The target was the transporter substrate-binding domain-containing protein from Alteromonas.

Target sequence: MLSLLSDETVEYQLAYMPRKRINKLLENNDLQGVVIGVSPHWFSDGDKTKYLWSIPFIEDKDEIVSNADTPFEFQVDELSDKAMAGVRGLFYVGLNNAIEDGQLKRFDTESEEQIIDMIEHQRVNFGVVSKSTLAYLYDKNDYIKSIHISKVPHEEYFRHMLVPRHLSRTESHLNQRLQSELNTPEWRTMLRRYGVDFIEIDGGNPEIQ

Starting minibinder sequence: MKLYRYDAETGEMTKLDRPNPEELPFPFLRGYPAILYPLPPDDPDDYVYVLVNYRDEDGDPVGELKRVKKN

Predicted starting complex, target first:
């Protein structure tokens, strides 16, 4: 990704930090970079009025995952007396009300990988893990024998770059690079390593959903 | 390209066995989103990549893949 988006005018450096820290930097207008592969809904920016947003470049979804011996199929009205694993600090649309009402018990983890560990040891009824994370973890481990994926996912979305409004030149550069790269063999090979679906760009209107 | 890990708590520098930057940490971790910082271009022979892990002021883990100039 870095080598595909960098060019003779801009080189990108990578960092990883907790969502809480990113929120603080965004609130203070102190983020001097862009957030990779996120959805506007997660930042309360569904209307795209707070931040600039790149063209979409990945289609992804959050899967409901359970132990294969005790499979759970997701239905919003069947959350009572269940336990879930989620990543600390994340908001899960449609689940948080059941958690606040005491119907659904939530256990926090530091990572989606730890969610899979809790599922394998039957410490929870289900967990929320992105399709891209599952595909990545399957490349490294034989989890497919031990897990069940619900037919109904938690959420489906497109991933964008979130760009603070003061970095409009960076948004322009990223959109140019993404438009140039999305249909290349190199980009598609990179995405297949993470098990994600690529977005095909036709004539100027990428699919948005 | 050479890849290293720097542990800010211990000061240790460890060469990583990964052969290229495309095998860096998975960028779509929902709990730890990745950030791209735009920089001026530089000669790739003049620097190495160093993965730096530390805790922020709230005790939360931060990971940075920094471009560090060779001596």
């Amino acid at each position: 990704m870095l080598s595909l988006l960098s060019d003779e005018t801009v080189e990108y450096q990578l960092a990883y930090m907790p969502r809480k820290r990113i929120n603080k930097l965004l609130e203070n207008n102190d983020l001097q970079g862009v957030v990779i592969g996120v959805s506007p809904h997660w930042f309360s920016d569904g209307d795209k009025t707070k931040y600039l947003w790149s063209i979409p470049f990945i289609e992804d979804k959050d899967e409901i995952v359970s132990n294969a011996d005790t499979p759970f199929e997701f239905q919003v009205d069947e959350l009572s007396d269940k336990a879930m694993a989620g990543v600390r600090g994340l908001f899960y649309v449609g689940l948080n009300n059941a958690i606040e009402d005491g119907q659904l018990k939530r256990f926090d983890t530091e990572s989606e990988e730890q969610i899979i560990d809790m599922i394998e040891h039957q410490r929870v009824n289900f967990g929320v893990v992105s399709k891209s994370t599952l595909a990545y973890l399957y490349d490294k481990n034989d989890y497919i024998k031990s897990i069940h994926i619900s037919k109904v996912p938690h959420e489906e979305y497109f991933r964008h770059m979130l760009v603070p409004r003061h970095l409009s030149r960076t948004e322009s550069h990223l959109n140019q690079r993404l438009q140039s790269e999305l249909n290349t063999p190199e980009w598609r090979t990179m995405l297949r390593r993470y098990g994600v679906d690529f977005i095909e760009i036709d004539g100027g209107n990428p699919e948005i959903q | 390209m050479k890849l290293y890990r720097y542990d800010a708590e211990t000061g240790e520098m460890t060469k990583l066995d990964r052969p290229n930057p495309e095998e860096l940490p998975f960028p779509f971790l929902r709990g730890y989103p990745a950030i791209l910082y735009p920089l001026p271009p530089d000669d790739p022979d003049d620097y190495v990549y160093v993965l730096v892990n530390y805790r922020d002021e709230d005790g939360d883990p931060v990971g940075e893949l920094k471009r560090v100039k060779k001596n």

Every structure and outcome here was a computational prediction, and none was measured in a laboratory.

## Design 1: N20I + L39F

In the starting binder, the first reference, loop residue N20 had no lasting target contact. Strand residue L39 paired its backbone with target E11 and rested against Q13. What N20I + L39F did, in essence, was boost predicted binding.

I20 still had no steady partner, and F39 kept the leucine's contacts. The pose shifted, however, bringing binder P25 against target Y136, and binder P27 and L36 against target L14. This packing may explain the gain, though neither replacement could be credited alone. The design became the reference.

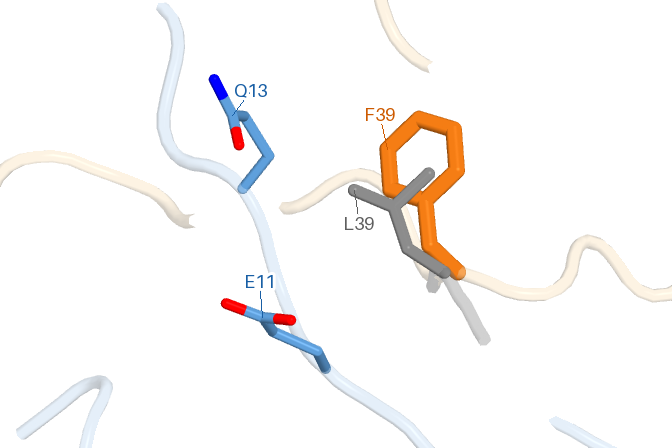
L39F beside target E11 and Q13, with the old side chain in gray, the new one in orange and target residues in blue. These views use one predicted model apiece and draw its polar contacts as dashes; some don't hold up in repeat predictions, and the text doesn't count them.

## Design 2: Y32Q + F39V + P41K

Binder loop residue Y32 touched target Y16 and E110, F39 lay against target Q13, and loop residue P41 had no steady partner. With Y32Q + F39V + P41K, the binder was predicted to hold the target far more tightly.

Q32 met target Y16 and S111, while V39 kept only its backbone bond to target E11. K41 hydrogen-bonded to the backbone of target D7 and T9 and formed a salt bridge with E11. A lysine suited this acidic stretch, although its contribution was not isolated. All three replacements entered the reference.

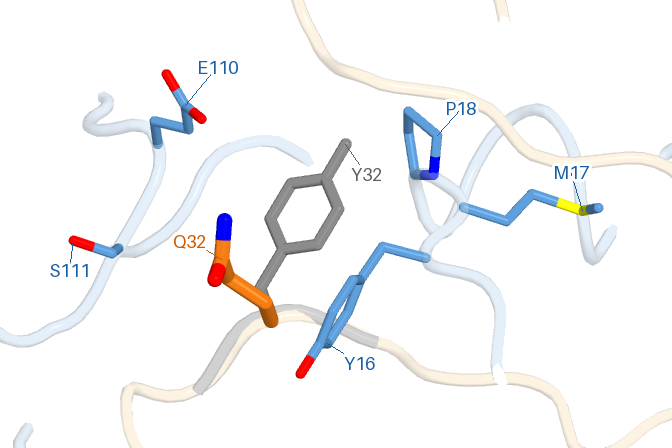
Y32Q among target Y16, M17, P18, E110 and S111.

## Design 3: F26R + R30Y

Binder loop residue F26 sat among target M1, I58, W187, M190, L191 and Y194. Nearby, R30 formed a salt bridge with target E113 and used its backbone to bond to E112 and T133. Once F26R + R30Y was in the sequence, predicted affinity was lower.

The pose shifted, and both new residues touched only target Y136. Losing a hydrophobic anchor and a charge pair together was the likely cost. The reference stood.

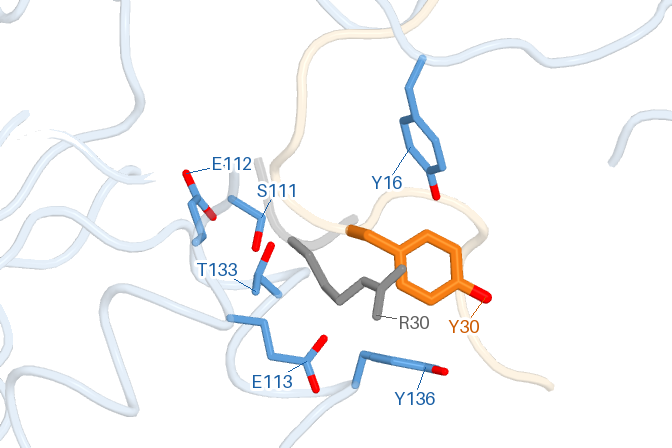
R30Y near target E112, E113, T133 and Y136.

## Design 4: F26G + P40V

Binder F26 occupied that hydrophobic pocket, whereas strand residue P40 only grazed target T9 and V10. Compared with the reference, F26G + P40V produced looser modelled binding.

G26 merely brushed target Y136, and V40 stayed marginal beside target T9. Glycine had no side chain to fill the pocket, which probably mattered more than the change at position 40. Neither replacement was kept.

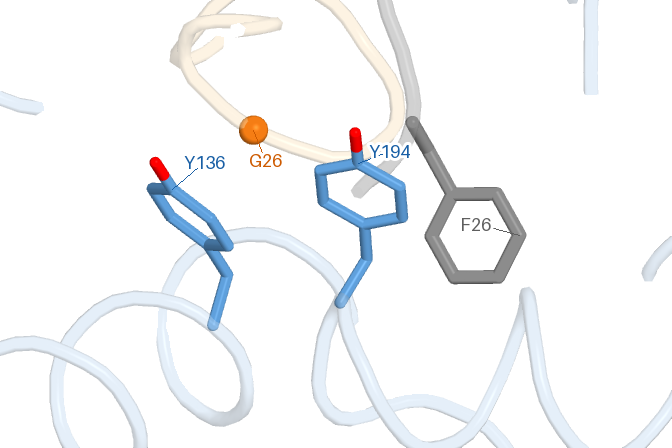
F26G near target Y136 and Y194, with the old binder laid onto the new pose.

## Design 5: P27I + P38N

The binder's loop proline P27 touched target M1, L14 and I36, and its strand proline P38 touched target Y12 and T170. Relative to the reference, P27I + P38N was expected to bind worse, and it was dropped.

I27 met target L14 and Y16, and N38 gained a hydrogen bond to target T170, but binder F26 lost target I58. The prolines may have held a backbone shape worth more than the added bond.

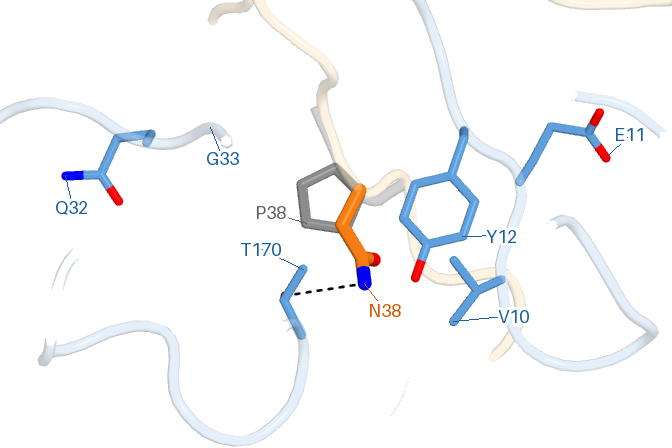
P38N beside target V10, Y12 and T170.

## Design 6: E22M + P25Y + Q32S

In the binder's loop, E22 touched target L2 and L14 and hydrogen-bonded to Y16. P25 lay against target Y136 and Y194, and Q32 against target Y16 and S111. As far as predicted binding went, E22M + P25Y + Q32S was detrimental.

M22 now met target M190, Y25 met target L14, and S32 retained only target Y16. The exchange of partners suggested a rearranged loop that fitted less well. The reference was unchanged.

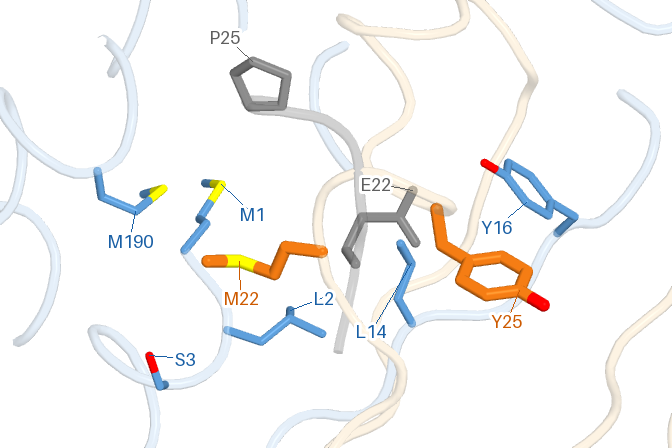
P25Y and E22M near target L2, L14, Y16 and M190, with the old binder laid onto the new pose.

## Design 7: L24Q + Q32T

Binder loop residue L24 leaned on target Y136, and Q32 on target Y16 and S111. What L24Q + Q32T did was leave predicted binding about as it was.

Both new side chains kept the same partners, so these positions apparently tolerated polar alternatives that preserved the contacts. With no clear gain, the reference was retained.

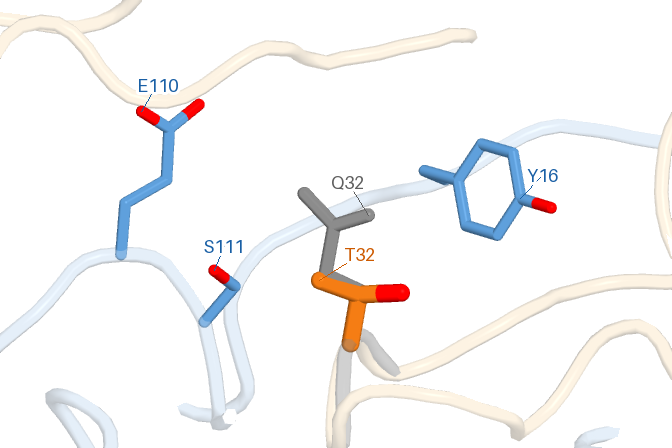
Q32T beside target Y16, E110 and S111.

## Design 8: P33L + D60Q

Binder P33, at the end of the loop, paired its backbone with target M17. Strand residue D60 touched target P18 and formed a salt bridge with R88, close to the like-charged E110. With P33L + D60Q, the modelled binder appeared to bind less tightly.

L33 added contacts with target I22, V35 and V38, but Q60 lost the salt bridge and binder F26 lost target W187. The extra packing seemingly could not repay those losses, and the pair was discarded.

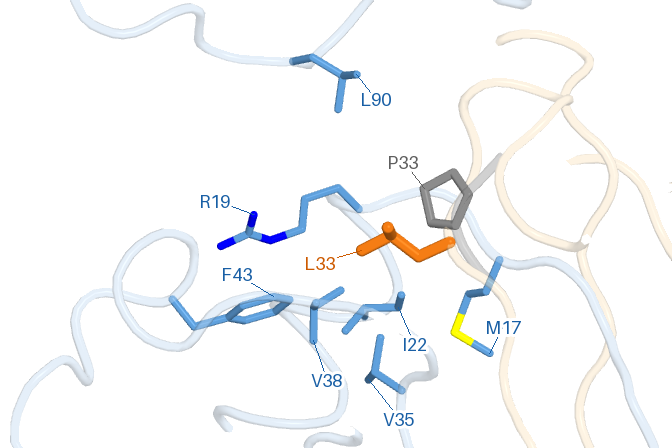
P33L among target M17, I22, V35 and V38.

## Design 9: P33I + P40H

Binder P33 offered only its backbone bond to target M17, and P40 skimmed target T9 and V10. Once P33I + P40H was in place, computed affinity was lower, so the reference remained.

I33 kept the bond and reached target R19 and I22, while H40 met target R169. These added contacts did not explain the decline. Together with design 8, the result hinted that proline's rigidity mattered at position 33, though neither design tested it alone.

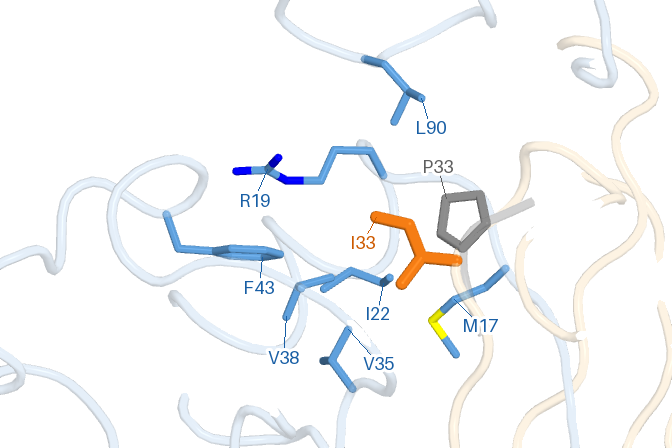
P33I among target M17, R19, I22 and V35.

## Design 10: P25I + R30M + G31N

Binder P25 touched target Y136 and Y194, R30 paired with target E113, and G31 lay only lightly against target V87, L90, E112 and T133. Against the reference, P25I + R30M + G31N gave looser predicted binding.

N31 hydrogen-bonded to target D62, E112 and R159. However, I25 left the tyrosines for target M1, and the uncharged M30 could not keep the salt bridge. These losses probably outweighed the new bonds, and nothing was carried forward.

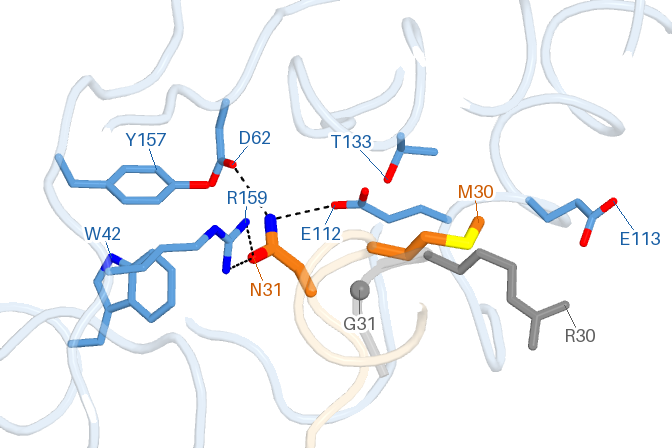
G31N and R30M near target D62, E112, E113, T133 and R159.

## Design 11: R30K + K41R + D58P

All three binder loop residues made salt bridges: R30 with target E113, K41 with target E11, and D58 with target K20. Relative to the reference, R30K + K41R + D58P was predicted to bind far worse, and it was set aside.

R41 reproduced the lysine's contacts. K30 abandoned target E112, E113 and T133 for W42, L90 and D62, while P58 disengaged and binder E57 also lost target K20. Keeping the charge at position 30 thus did not preserve its partners, although the disturbance around position 58 could equally have caused the fall.

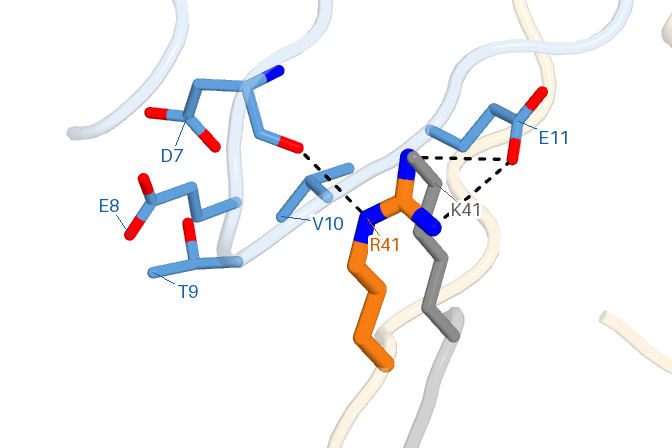
K41R along target D7, E8, T9, V10 and E11.

## Design 12: D42P + V62A

Binder loop residue D42 scarcely reached target T9, while strand residue V62 rested on target M17 and P18. For predicted binding, D42P + V62A was severely detrimental, and the reference held.

The binder could not be placed reliably, so no new contacts could be read. Alanine may have removed useful hydrophobic bulk, or proline may have strained the backbone beside binder K41.

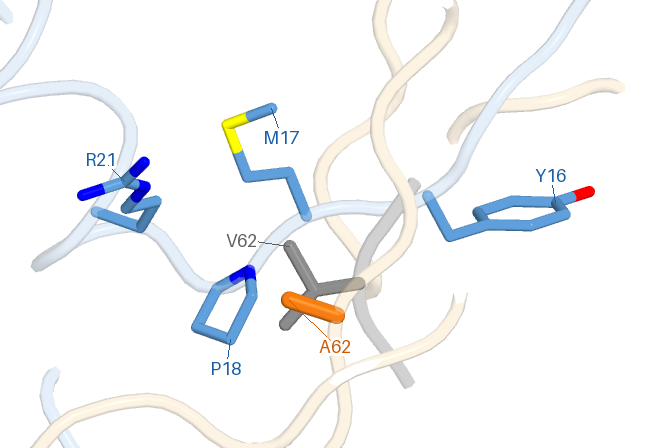
V62A near target Y16, M17, P18 and R21.

## Design 13: L36N + V39I

On the binder strand that paired with the target, L36 touched target L2, Y12, L14, V34 and I36, while V39 made only a backbone bond to target E11. What L36N + V39I did was strengthen predicted binding.

N36 kept the backbone bond to target V34, but its packing shrank to Y12 and I36. I39 added packing against target E11, binder F26 reached target F57, and binder L29 reached target Y194. A better-seated loop may have helped, since the contacts at position 36 did not explain a gain. This design became the reference.

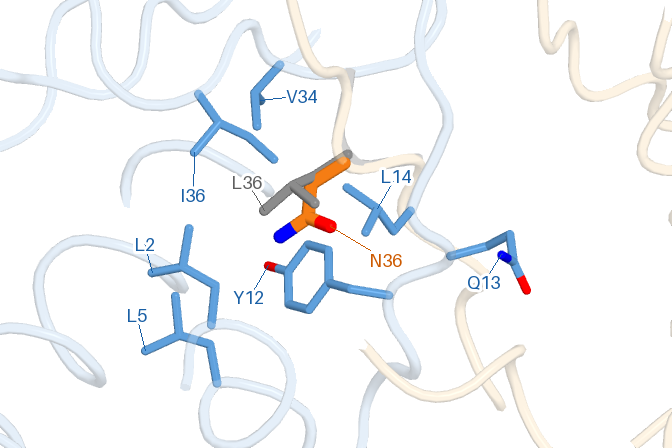
L36N among target L2, Y12, L14, V34 and I36.

## Design 14: L29D + P33A

Binder loop residue L29 nestled against target S132, Y136 and Y194. P33 bonded to target M17 and touched P18 and R19. With L29D + P33A, the binder was expected to bind far less tightly.

No dependable pose emerged. A charge against the tyrosine rings and a more flexible backbone at position 33 were both plausible causes. Neither replacement was adopted.

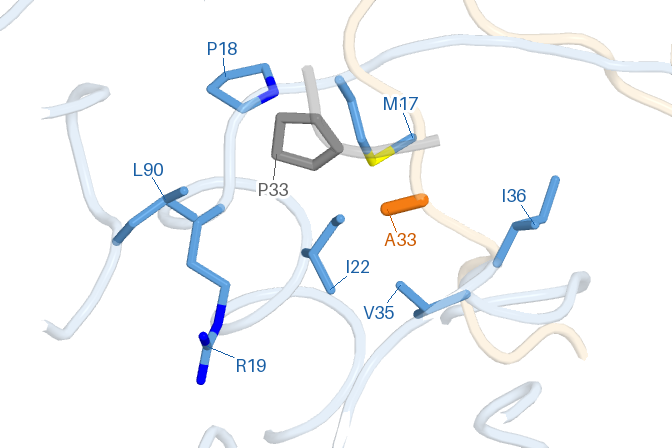
P33A near target M17, P18 and R19, with the variant laid onto the earlier design's pose.

## Design 15: L24P + L29Y

Both binder leucines touched target Y136, and L29 also met target S132 and Y194. Once L24P + L29Y was in the sequence, modelled affinity was much lower.

Both new residues kept target Y136. Y29 gained a backbone bond to target T133 but lost S132 and Y194, and binder F26 lost target F57 and W187. The bulkier ring or the new proline probably unsettled the loop. The reference stayed.

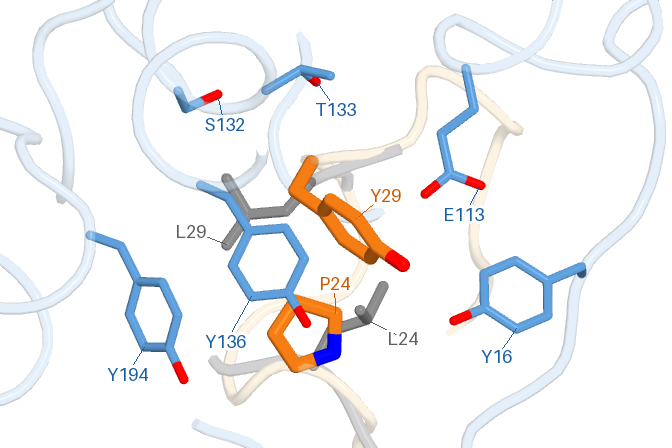
L29Y and L24P near target S132, T133, Y136 and Y194.

## Design 16: E22W + R30S + I39A

Binder E22 touched target S3 and L14, R30 engaged target E112, E113 and Y136, and I39 lay along target E11. Compared with the reference, E22W + R30S + I39A produced far looser computed binding and was not kept.

The complex was too uncertain to interpret. Serine could not have made arginine's salt bridge, but the large tryptophan or the small alanine may also have contributed.

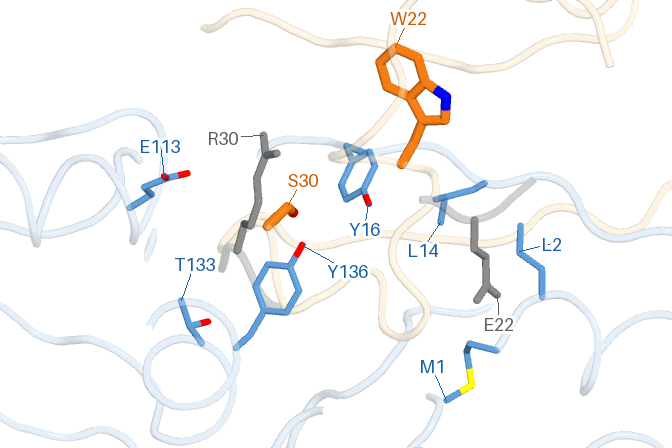
R30S and E22W near target L2, L14, E113, T133 and Y136.

## Design 17: E22Y + I35L + E64I

Binder E22 bordered target S3 and L14, and strand residue E64 formed a salt bridge with target R21. I35, on the pairing strand, bonded to target A15 and fitted among M17, I22, L31, G33, V34 and V35. Relative to the reference, E22Y + I35L + E64I was predicted to bind much worse.

Without a trustworthy pose, the cause remained open. Leucine may have suited the strand and its pocket less than β-branched isoleucine did, or the lost glutamates may have mattered. The design was dropped.

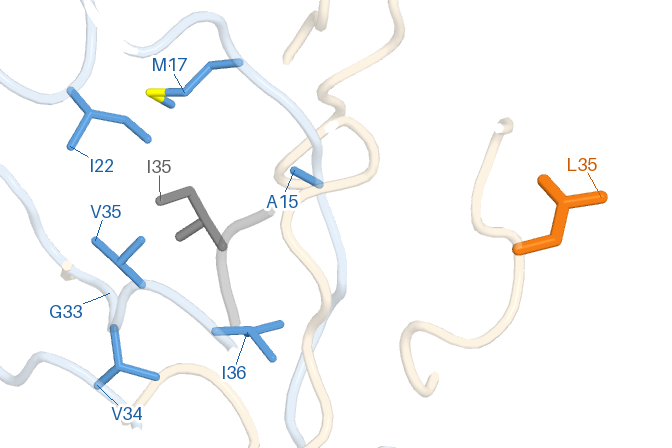
I35L among target A15, M17, I22 and V35, with the variant laid onto the earlier design's pose.

## Design 18: F26R + V62R

Binder F26 filled the pocket lined by target F57, I58, W187 and Y194, and V62 covered target M17 and P18. As far as modelled binding went, F26R + V62R was strongly detrimental, leaving the reference in place.

No credible arrangement of the complex was found. Each replacement put a charge where a nonpolar side chain had met a nonpolar surface, a likely reason for the loss.

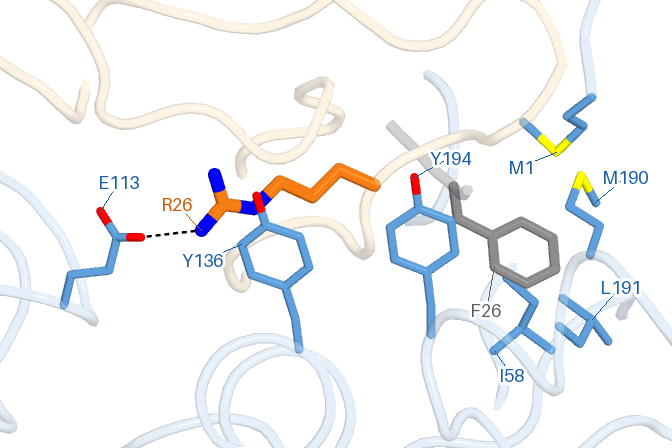
F26R near target M1, I58, M190, L191 and Y194.

## The resulting binder

Design 13 was the best overall, with a confidently modelled interface and far better predicted binding than the start. It carried N20I + Y32Q + L36N + L39I + P41K.

Final sequence: MKLYRYDAETGEMTKLDRPIPEELPFPFLRGQPAINYPIPKDDPDDYVYVLVNYRDEDGDPVGELKRVKKN

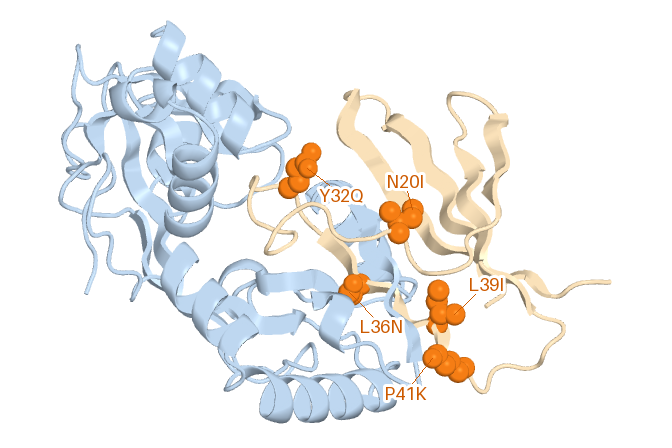
The final complex, with the target in pale blue, the binder in pale orange and side chains that differ from the start as orange spheres.

## What the target asked of a binder

The predictions favored a binder whose residues 33 to 41 paired backbone to backbone with the target. Along this stretch they favored isoleucine in the hydrophobic pocket at 35, prolines at 33 and 38, and lysine at 41 beside the acidic target segment D7 to E11. Asparagine at 36 and isoleucine at 39 were favored as a pair.

In the preceding binder loop, the preferred pattern was an aromatic F26 near target W187 and Y194, nonpolar P25 and L29 against target Y136 and Y194, and R30 paired with target E113. Glutamine or threonine served at binder position 32. Farther along, the better designs kept V62 against target M17 and P18, and acidic residues facing target K20, R21 and R88.

Since replacements always came in groups, these preferences remained inferences. The predictions argued against putting charge at binder positions 26, 29 or 62, removing the side chain at 26, exchanging R30 even for lysine, and trading interface prolines for additional contacts.